User: A glutamate on a helix of my target, a bacterial DUF4440 domain-containing protein, sits against a nanobody's CDR2 loop. How is it held?

Target: MDSPEAVLADEVRRLIEVVEQKRYSAMLASDVAALEDLLDDNLVYTHSFGERDDKAGYLEKVANRFFVYHEIHHSSERIIVRERCAIVAGTMRAKATVGTAIREINNSCMAVWGKSGNQWRLLAYQPTPLAG

Starting nanobody: QVQLQESGGGLVQAGGSLRLSCAASGTILSDYPMGWYRQAPGKQREWVAGILRRGTTVYADFVKGRFTISRDNAKNTVFLQMNSLKPEDTAVYYCNRWVPKESGKELPWGKGTQVTVSS

Predicted structure:
Amino acid sequence: MDSPEAVLADEVRRLIEVVEQKRYSAMLASDVAALEDLLDDNLVYTHSFGERDDKAGYLEKVANRFFVYHEIHHSSERIIVRERCAIVAGTMRAKATVGTAIREINNSCMAVWGKSGNQWRLLAYQPTPLAG
Amino acid sequence: QVQLQESGGGLVQAGGSLRLSCAASGTILSDYPMGWYRQAPGKQREWVAGILRRGTTVYADFVKGRFTISRDNAKNTVFLQMNSLKPEDTAVYYCNRWVPKESGKELPWGKGTQVTVSS
């Protein structure tokens, strides 16, 4: 018999899996409007090369097609749920054009989702490139 | 029929200000992200600023800190406040939906409004 807290945490984990999939799908489609709905106004987005963007900067790069993803494979290996926070530890492989260069991306990653009102929005993203 | 009408352009001295307006008929502008674009003679049309459905604004680097995009949903109008104008801002300015170009959701382009900045 699961506690009420365990049942609620499982519900949040399922929601986070849904918004994670929506985020990667929106990235693949260069869908700026969908990303605006999924990103927190105080977003801290770290790229594989270490440069950081706020929400406006990230959306600007998507809108100007500085990043264009050709395929994305992701997993959510662990989701830690707290009252207004969810932390996703996972992996992400992708093929992308960044500027003029084709890049192969293979990262472990941490994504932090925050609850604002009734919406979960991405607060922070931190990848770590995997060797080889 | 959907129509966009840009206005507010003119001749201004460098360092001056202008406020452009984009009014629409036949569509609701707040249903889509909106953008301002410009085209100088002999150049391709380039994006200047965007406003998203939740109000997030984004700017091209060459106008950051000088231009402000805004929207008045009651008037179905999008604005571009242009401050600290430079001669290189001289162009015809256009508005449109800010959507992926292969989406098929761009509106017919208006005639634009001429901005001329003298040194």

Advisor: Numbering sequentially along each chain, that is target Glu36. Binder Arg53, Arg54, Gly55 and Thr56 all hydrogen-bond to it through their backbones, while Leu52 lies against it. The structures and binding outcomes here are computational estimates, and none has been measured.

User: What does the substitution L52D do?

Advisor: Binder Leu52 rests against target Val32 and Glu36. Computed binding goes down, so the starting design remains the reference, the best design so far. The mutant has no reliably predicted pose. A carboxylate probably suits neither the nonpolar valine nor the negative glutamate.

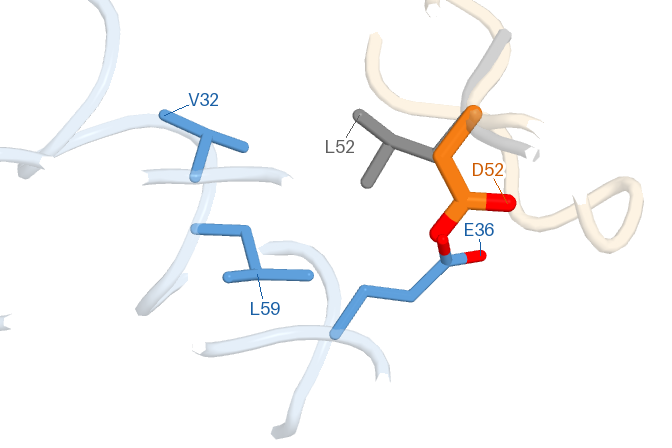
L52D overlaid on the reference pose near target Val32, Glu36 and Leu59, with the old side chain gray, the new one orange and target residues blue. Dashes in these pictures mark polar contacts in a single prediction; the text counts only contacts that most of the models share.

User: And P33S?

Advisor: Binder Pro33, in CDR1, only grazes target Ala33. Computed binding goes up sharply, and this mutant becomes the reference. Serine makes equally light contact, but binder Leu52 now reaches target Ala33, and binder Asp61 meets target Asn64. Removing the rigid proline may let the nanobody settle closer.

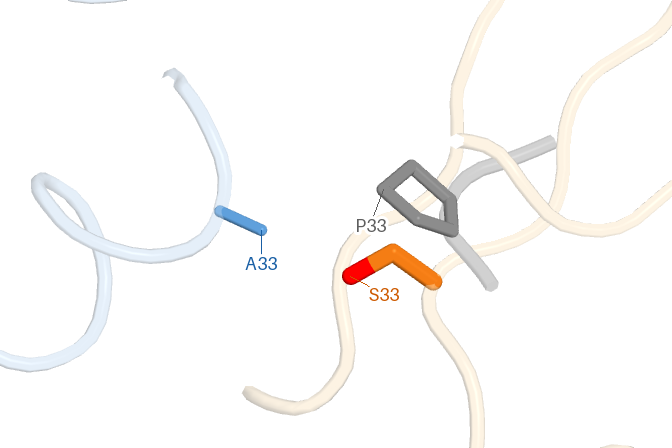
P33S beside target Ala33.

User: What about V58I?

Advisor: Binder Val58, in CDR2, lies against target Leu59 and Glu60. With isoleucine, computed binding goes down, and valine stays. Both contacts persist, but binder Leu52 loses target Ala33, and binder Thr56 loses its backbone hydrogen bond to target Glu36. The extra carbon may nudge the loop in this background.

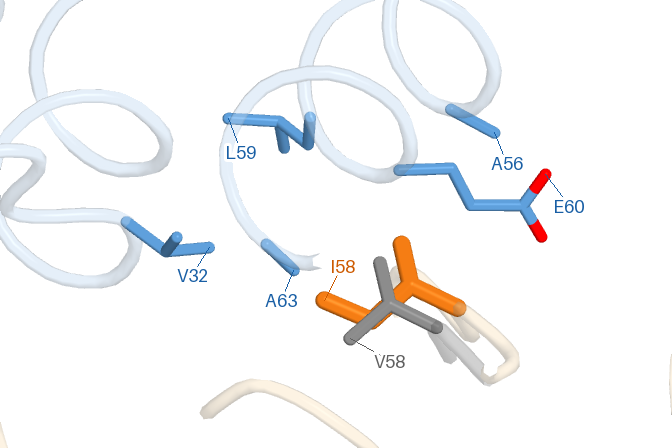
V58I among target Val32, Ala56, Leu59, Glu60 and Ala63.

User: How does R53N fare?

Advisor: Binder Arg53 forms a salt bridge with target Asp37, besides its backbone bond to Glu36. The substitution lowers computed binding and is dropped. Neutral asparagine keeps the backbone bond but loses the salt bridge, which likely accounts for the cost.

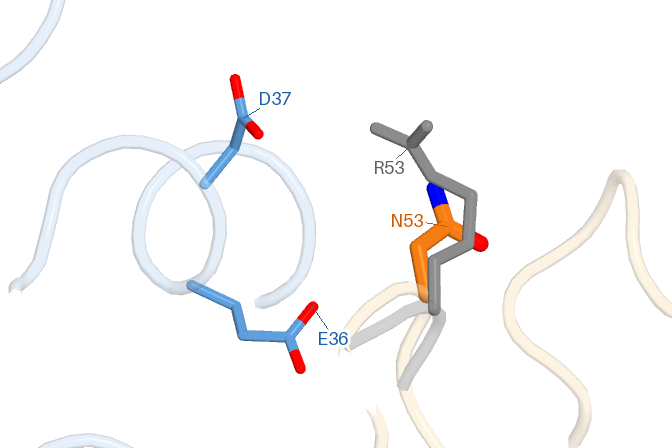
R53N with target Glu36 and Asp37.

User: What happens with T57I?

Advisor: Binder Thr57 is in CDR2 but has no consistent contact with the target. Computed binding goes up, and Ile57 joins Ser33 in the reference. Isoleucine makes no lasting contact either, so the contacts do not explain the gain.

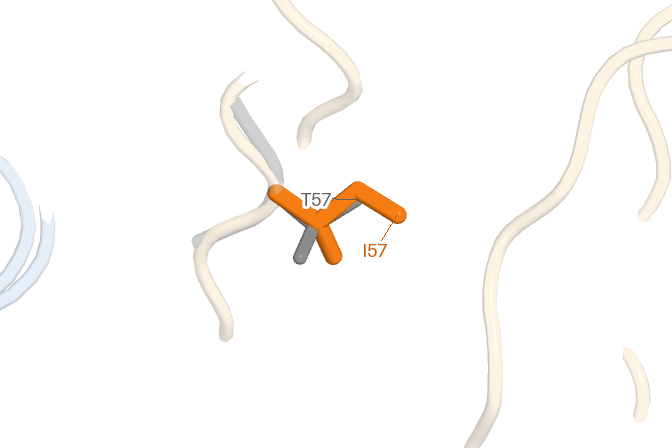
T57I, with no target residue near enough to draw.

User: And Y59W?

Advisor: In the reference, the backbone of binder Tyr59, in CDR2, hydrogen-bonds to target Glu60 and Asn64. Computed binding falls steeply, so tyrosine stays. Tryptophan keeps only the bond to Asn64, and binder Asp61 now sits near the likewise negative target Glu60. The larger ring may shift this stretch of backbone.

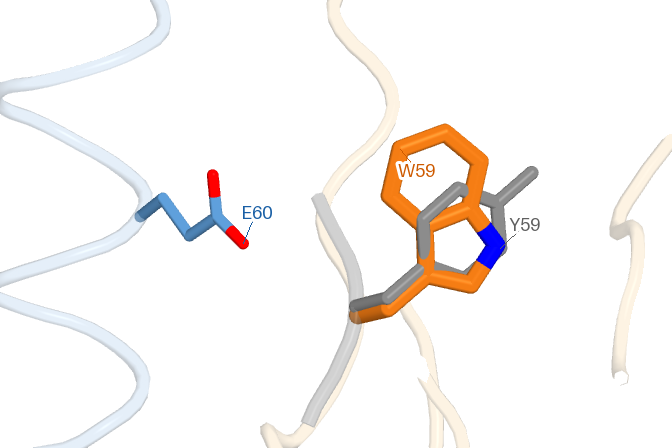
Y59W next to target Glu60.

User: What does L52I do?

Advisor: Binder Leu52 now touches target Val32, Ala33 and Glu36. Computed binding goes far down, and leucine is retained. The mutant cannot be placed with confidence. Isoleucine is similarly nonpolar but branches nearer the backbone, suggesting that shape matters here as well as polarity.

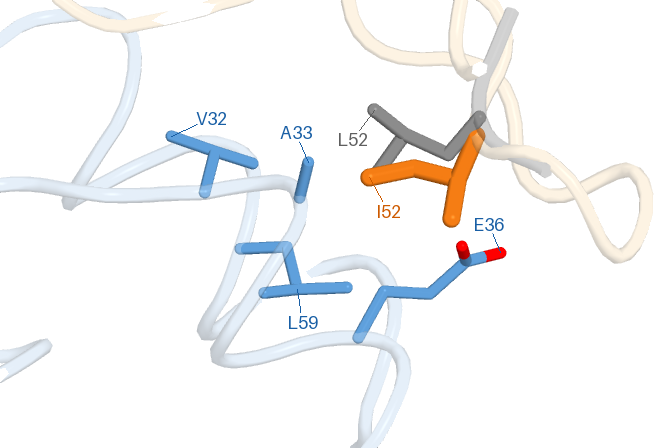
L52I overlaid on the reference pose, with target Val32, Ala33, Glu36 and Leu59.

User: How about Y59H?

Advisor: This replaces binder Tyr59, with its backbone bonds to target Glu60 and Asn64. Computed binding goes down, leaving the reference unchanged. Histidine keeps both bonds, so they cannot explain the drop. As both a smaller and a larger ring do worse, tyrosine may best support the local structure.

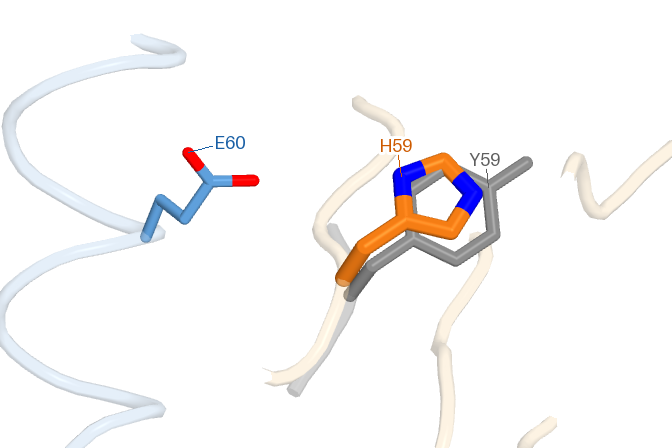
Y59H next to target Glu60.

User: And S33M?

Advisor: Binder Ser33 brushes target Ala33 and Glu36. There is a large fall in computed binding, and serine stays. No dependable pose emerges for the mutant, perhaps because a long side chain crowds a spot where the proteins approach closely.

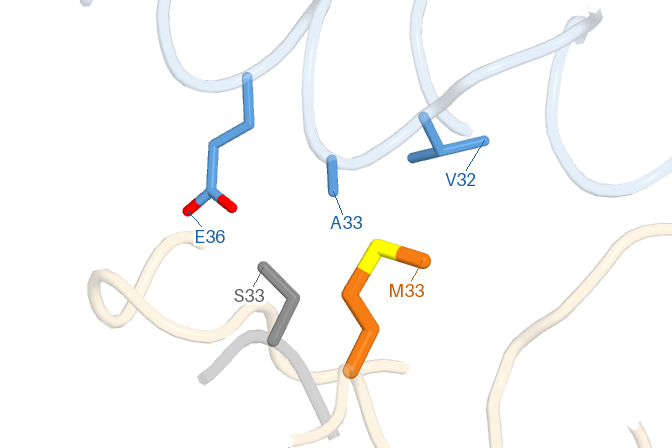
S33M with target Val32, Ala33 and Glu36.

User: What comes of V58K?

Advisor: Binder Val58 sits against target Leu59 and Glu60. Lysine sends computed binding far down and is not kept. The pose becomes uncertain, so no salt bridge to Glu60 can be assumed. A long, charged side chain probably fits poorly where a compact, nonpolar one meets the leucine.

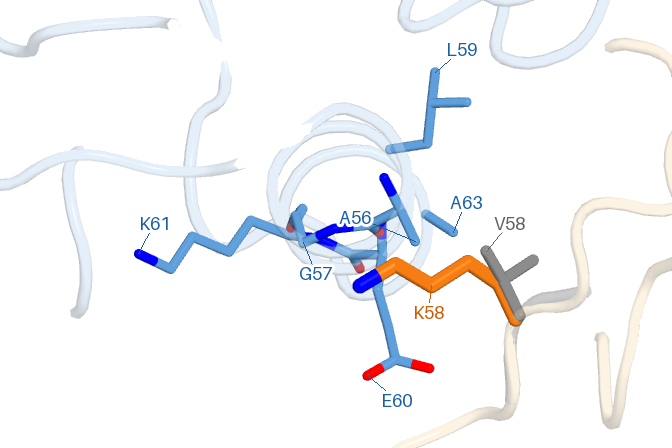
V58K overlaid on the reference pose, near target Ala56, Leu59, Glu60 and Lys61.

User: What about L52V, R53N and R54Y together?

Advisor: Binder Leu52 touches target Val32, Ala33 and Glu36, while binder Arg53 bonds to Glu36 and pairs with Asp37. Binder Arg54 hydrogen-bonds to target Glu36 and Leu39, forms a salt bridge with Asp41, and lies against Arg121, despite the positive charges there and on nearby Lys55. Computed binding drops heavily, and all three substitutions are discarded. No trustworthy pose is predicted. Losing both arginines beside an acidic patch is a plausible cause, as is shortening the leucine, but only R53N is shown to cost something alone.

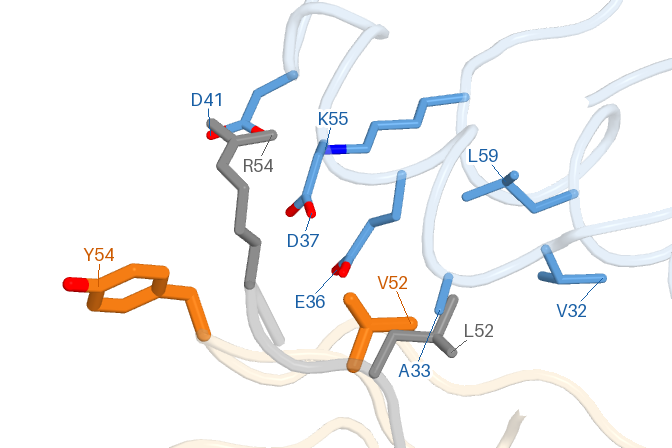
R54Y and L52V overlaid on the reference pose, near target Val32, Glu36, Asp37 and Asp41.

User: And V58I, W98V and E106L together?

Advisor: Binder Val58 contacts target Leu59 and Glu60. In CDR3, Trp98 rests on target Val32 and Ala63, while binder Glu106 has no stable contact. Computed binding goes up, and all three enter the reference. Ile58 keeps valine's partners, Val98 only skims target Val32 and Ala33, and Leu106 finds no regular partner. Binder Lys64 also loses its packing and salt bridge with target Glu60. These contacts do not explain the gain. V58I alone is unfavorable in an earlier background, so the CDR3 changes or the combination may be responsible.

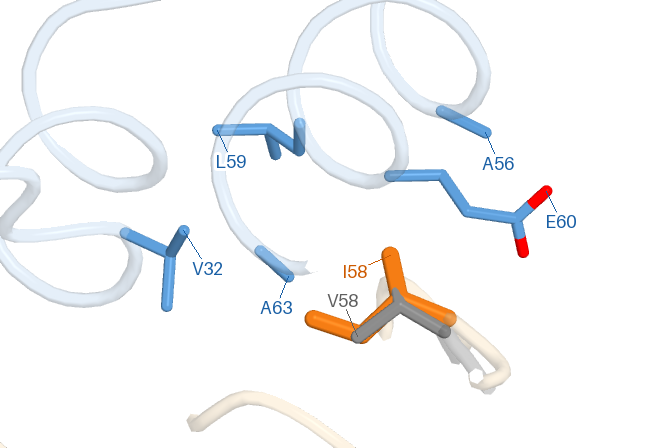
V58I from the triple mutant, with target Val32, Ala56, Leu59, Glu60 and Ala63.

User: How do K101P, E102A and G104I fare together?

Advisor: Binder Lys101, Glu102 and Gly104, all in CDR3, lack persistent target contacts. Computed binding stays about level, and the reference stands. Pro101 gains a contact with target Ser30, while the other two gain none. This stretch seems to contribute little, though opposing effects could cancel.

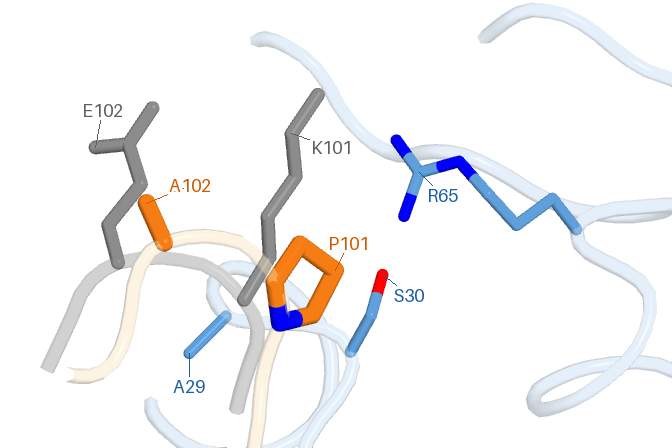
K101P and E102A with target Ala29, Ser30 and Arg65.

User: What does G55H do?

Advisor: Binder Gly55 bonds through its backbone to target Glu36. Computed binding hardly moves, so glycine stays. Histidine makes the same bond, which presumably needs no particular side chain.

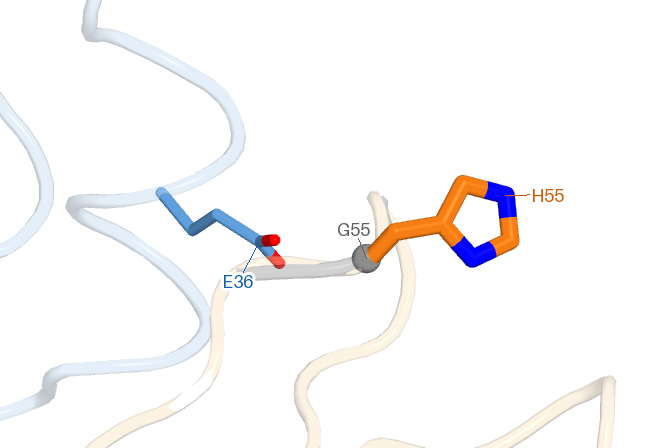
G55H beside target Glu36.

User: What about S33I, G55A and V98L together?

Advisor: Binder Ser33 lightly touches target Ala33 and Glu36, binder Gly55 bonds to Glu36, and binder Val98 grazes target Val32 and Ala33. Computed binding goes down sharply, and none is carried forward. Ile33 presses against target Ala33, Ala55 keeps the backbone bond, and Leu98 has no consistent contact. Bulk at binder position 33 is a reasonable suspect given S33M, but this mutant does not isolate it.

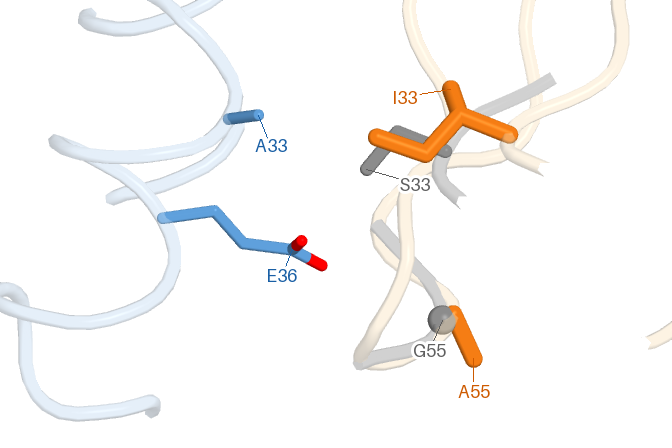
S33I and G55A with target Ala33 and Glu36.

User: And G55N?

Advisor: Binder Gly55 again starts with its backbone bond to target Glu36. Computed binding is essentially unchanged, and the reference is kept. Asparagine preserves the bond, as histidine does, supporting the idea that the backbone does the work here.

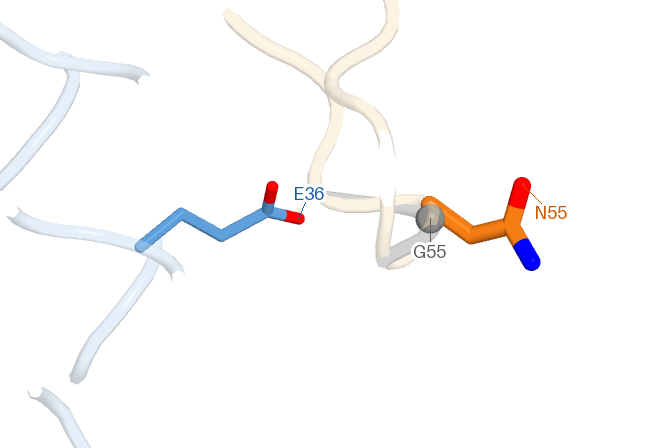
G55N beside target Glu36.

User: Which design comes out best overall?

Advisor: The one carrying P33S, T57I, V58I, W98V and E106L. Its computed binding is far above the starting design's, and its interface is confidently predicted.

Final nanobody: QVQLQESGGGLVQAGGSLRLSCAASGTILSDYSMGWYRQAPGKQREWVAGILRRGTIIYADFVKGRFTISRDNAKNTVFLQMNSLKPEDTAVYYCNRVVPKESGKLLPWGKGTQVTVSS

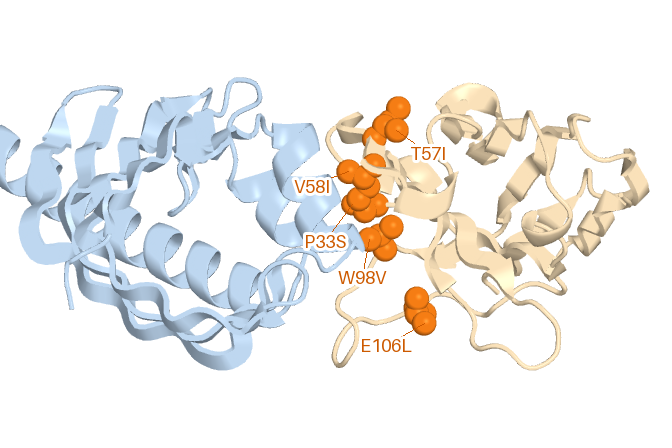
The whole final complex, with the target pale blue, the binder pale orange and side chains that differ from the start as orange spheres.

User: What does this target want from a binder?

Advisor: The predictions favor a CDR2 backbone that cradles target Glu36 through binder positions 53 to 56, with Arg53 and Arg54 pairing with target Asp37 and Asp41. They favor leucine at binder position 52 against target Val32, a branched nonpolar residue at 58 against target Leu59, and tyrosine at 59, its backbone bonded to target Glu60 and Asn64. Binder Trp47, Asp61 and Pro100 add contacts with target Ala63, Asn64 and Asp31, respectively.

Elsewhere on the binder, they prefer a small serine at 33 and isoleucine at 57, while Val98 and Leu106 are supported only together with Ile58. Position 55 and the CDR3 residues 101, 102 and 104 appear tolerant. For predicted binding, avoid bulk at 33, aspartate or isoleucine at 52, lysine at 58, histidine or tryptophan at 59, and losing the positive charge at 53.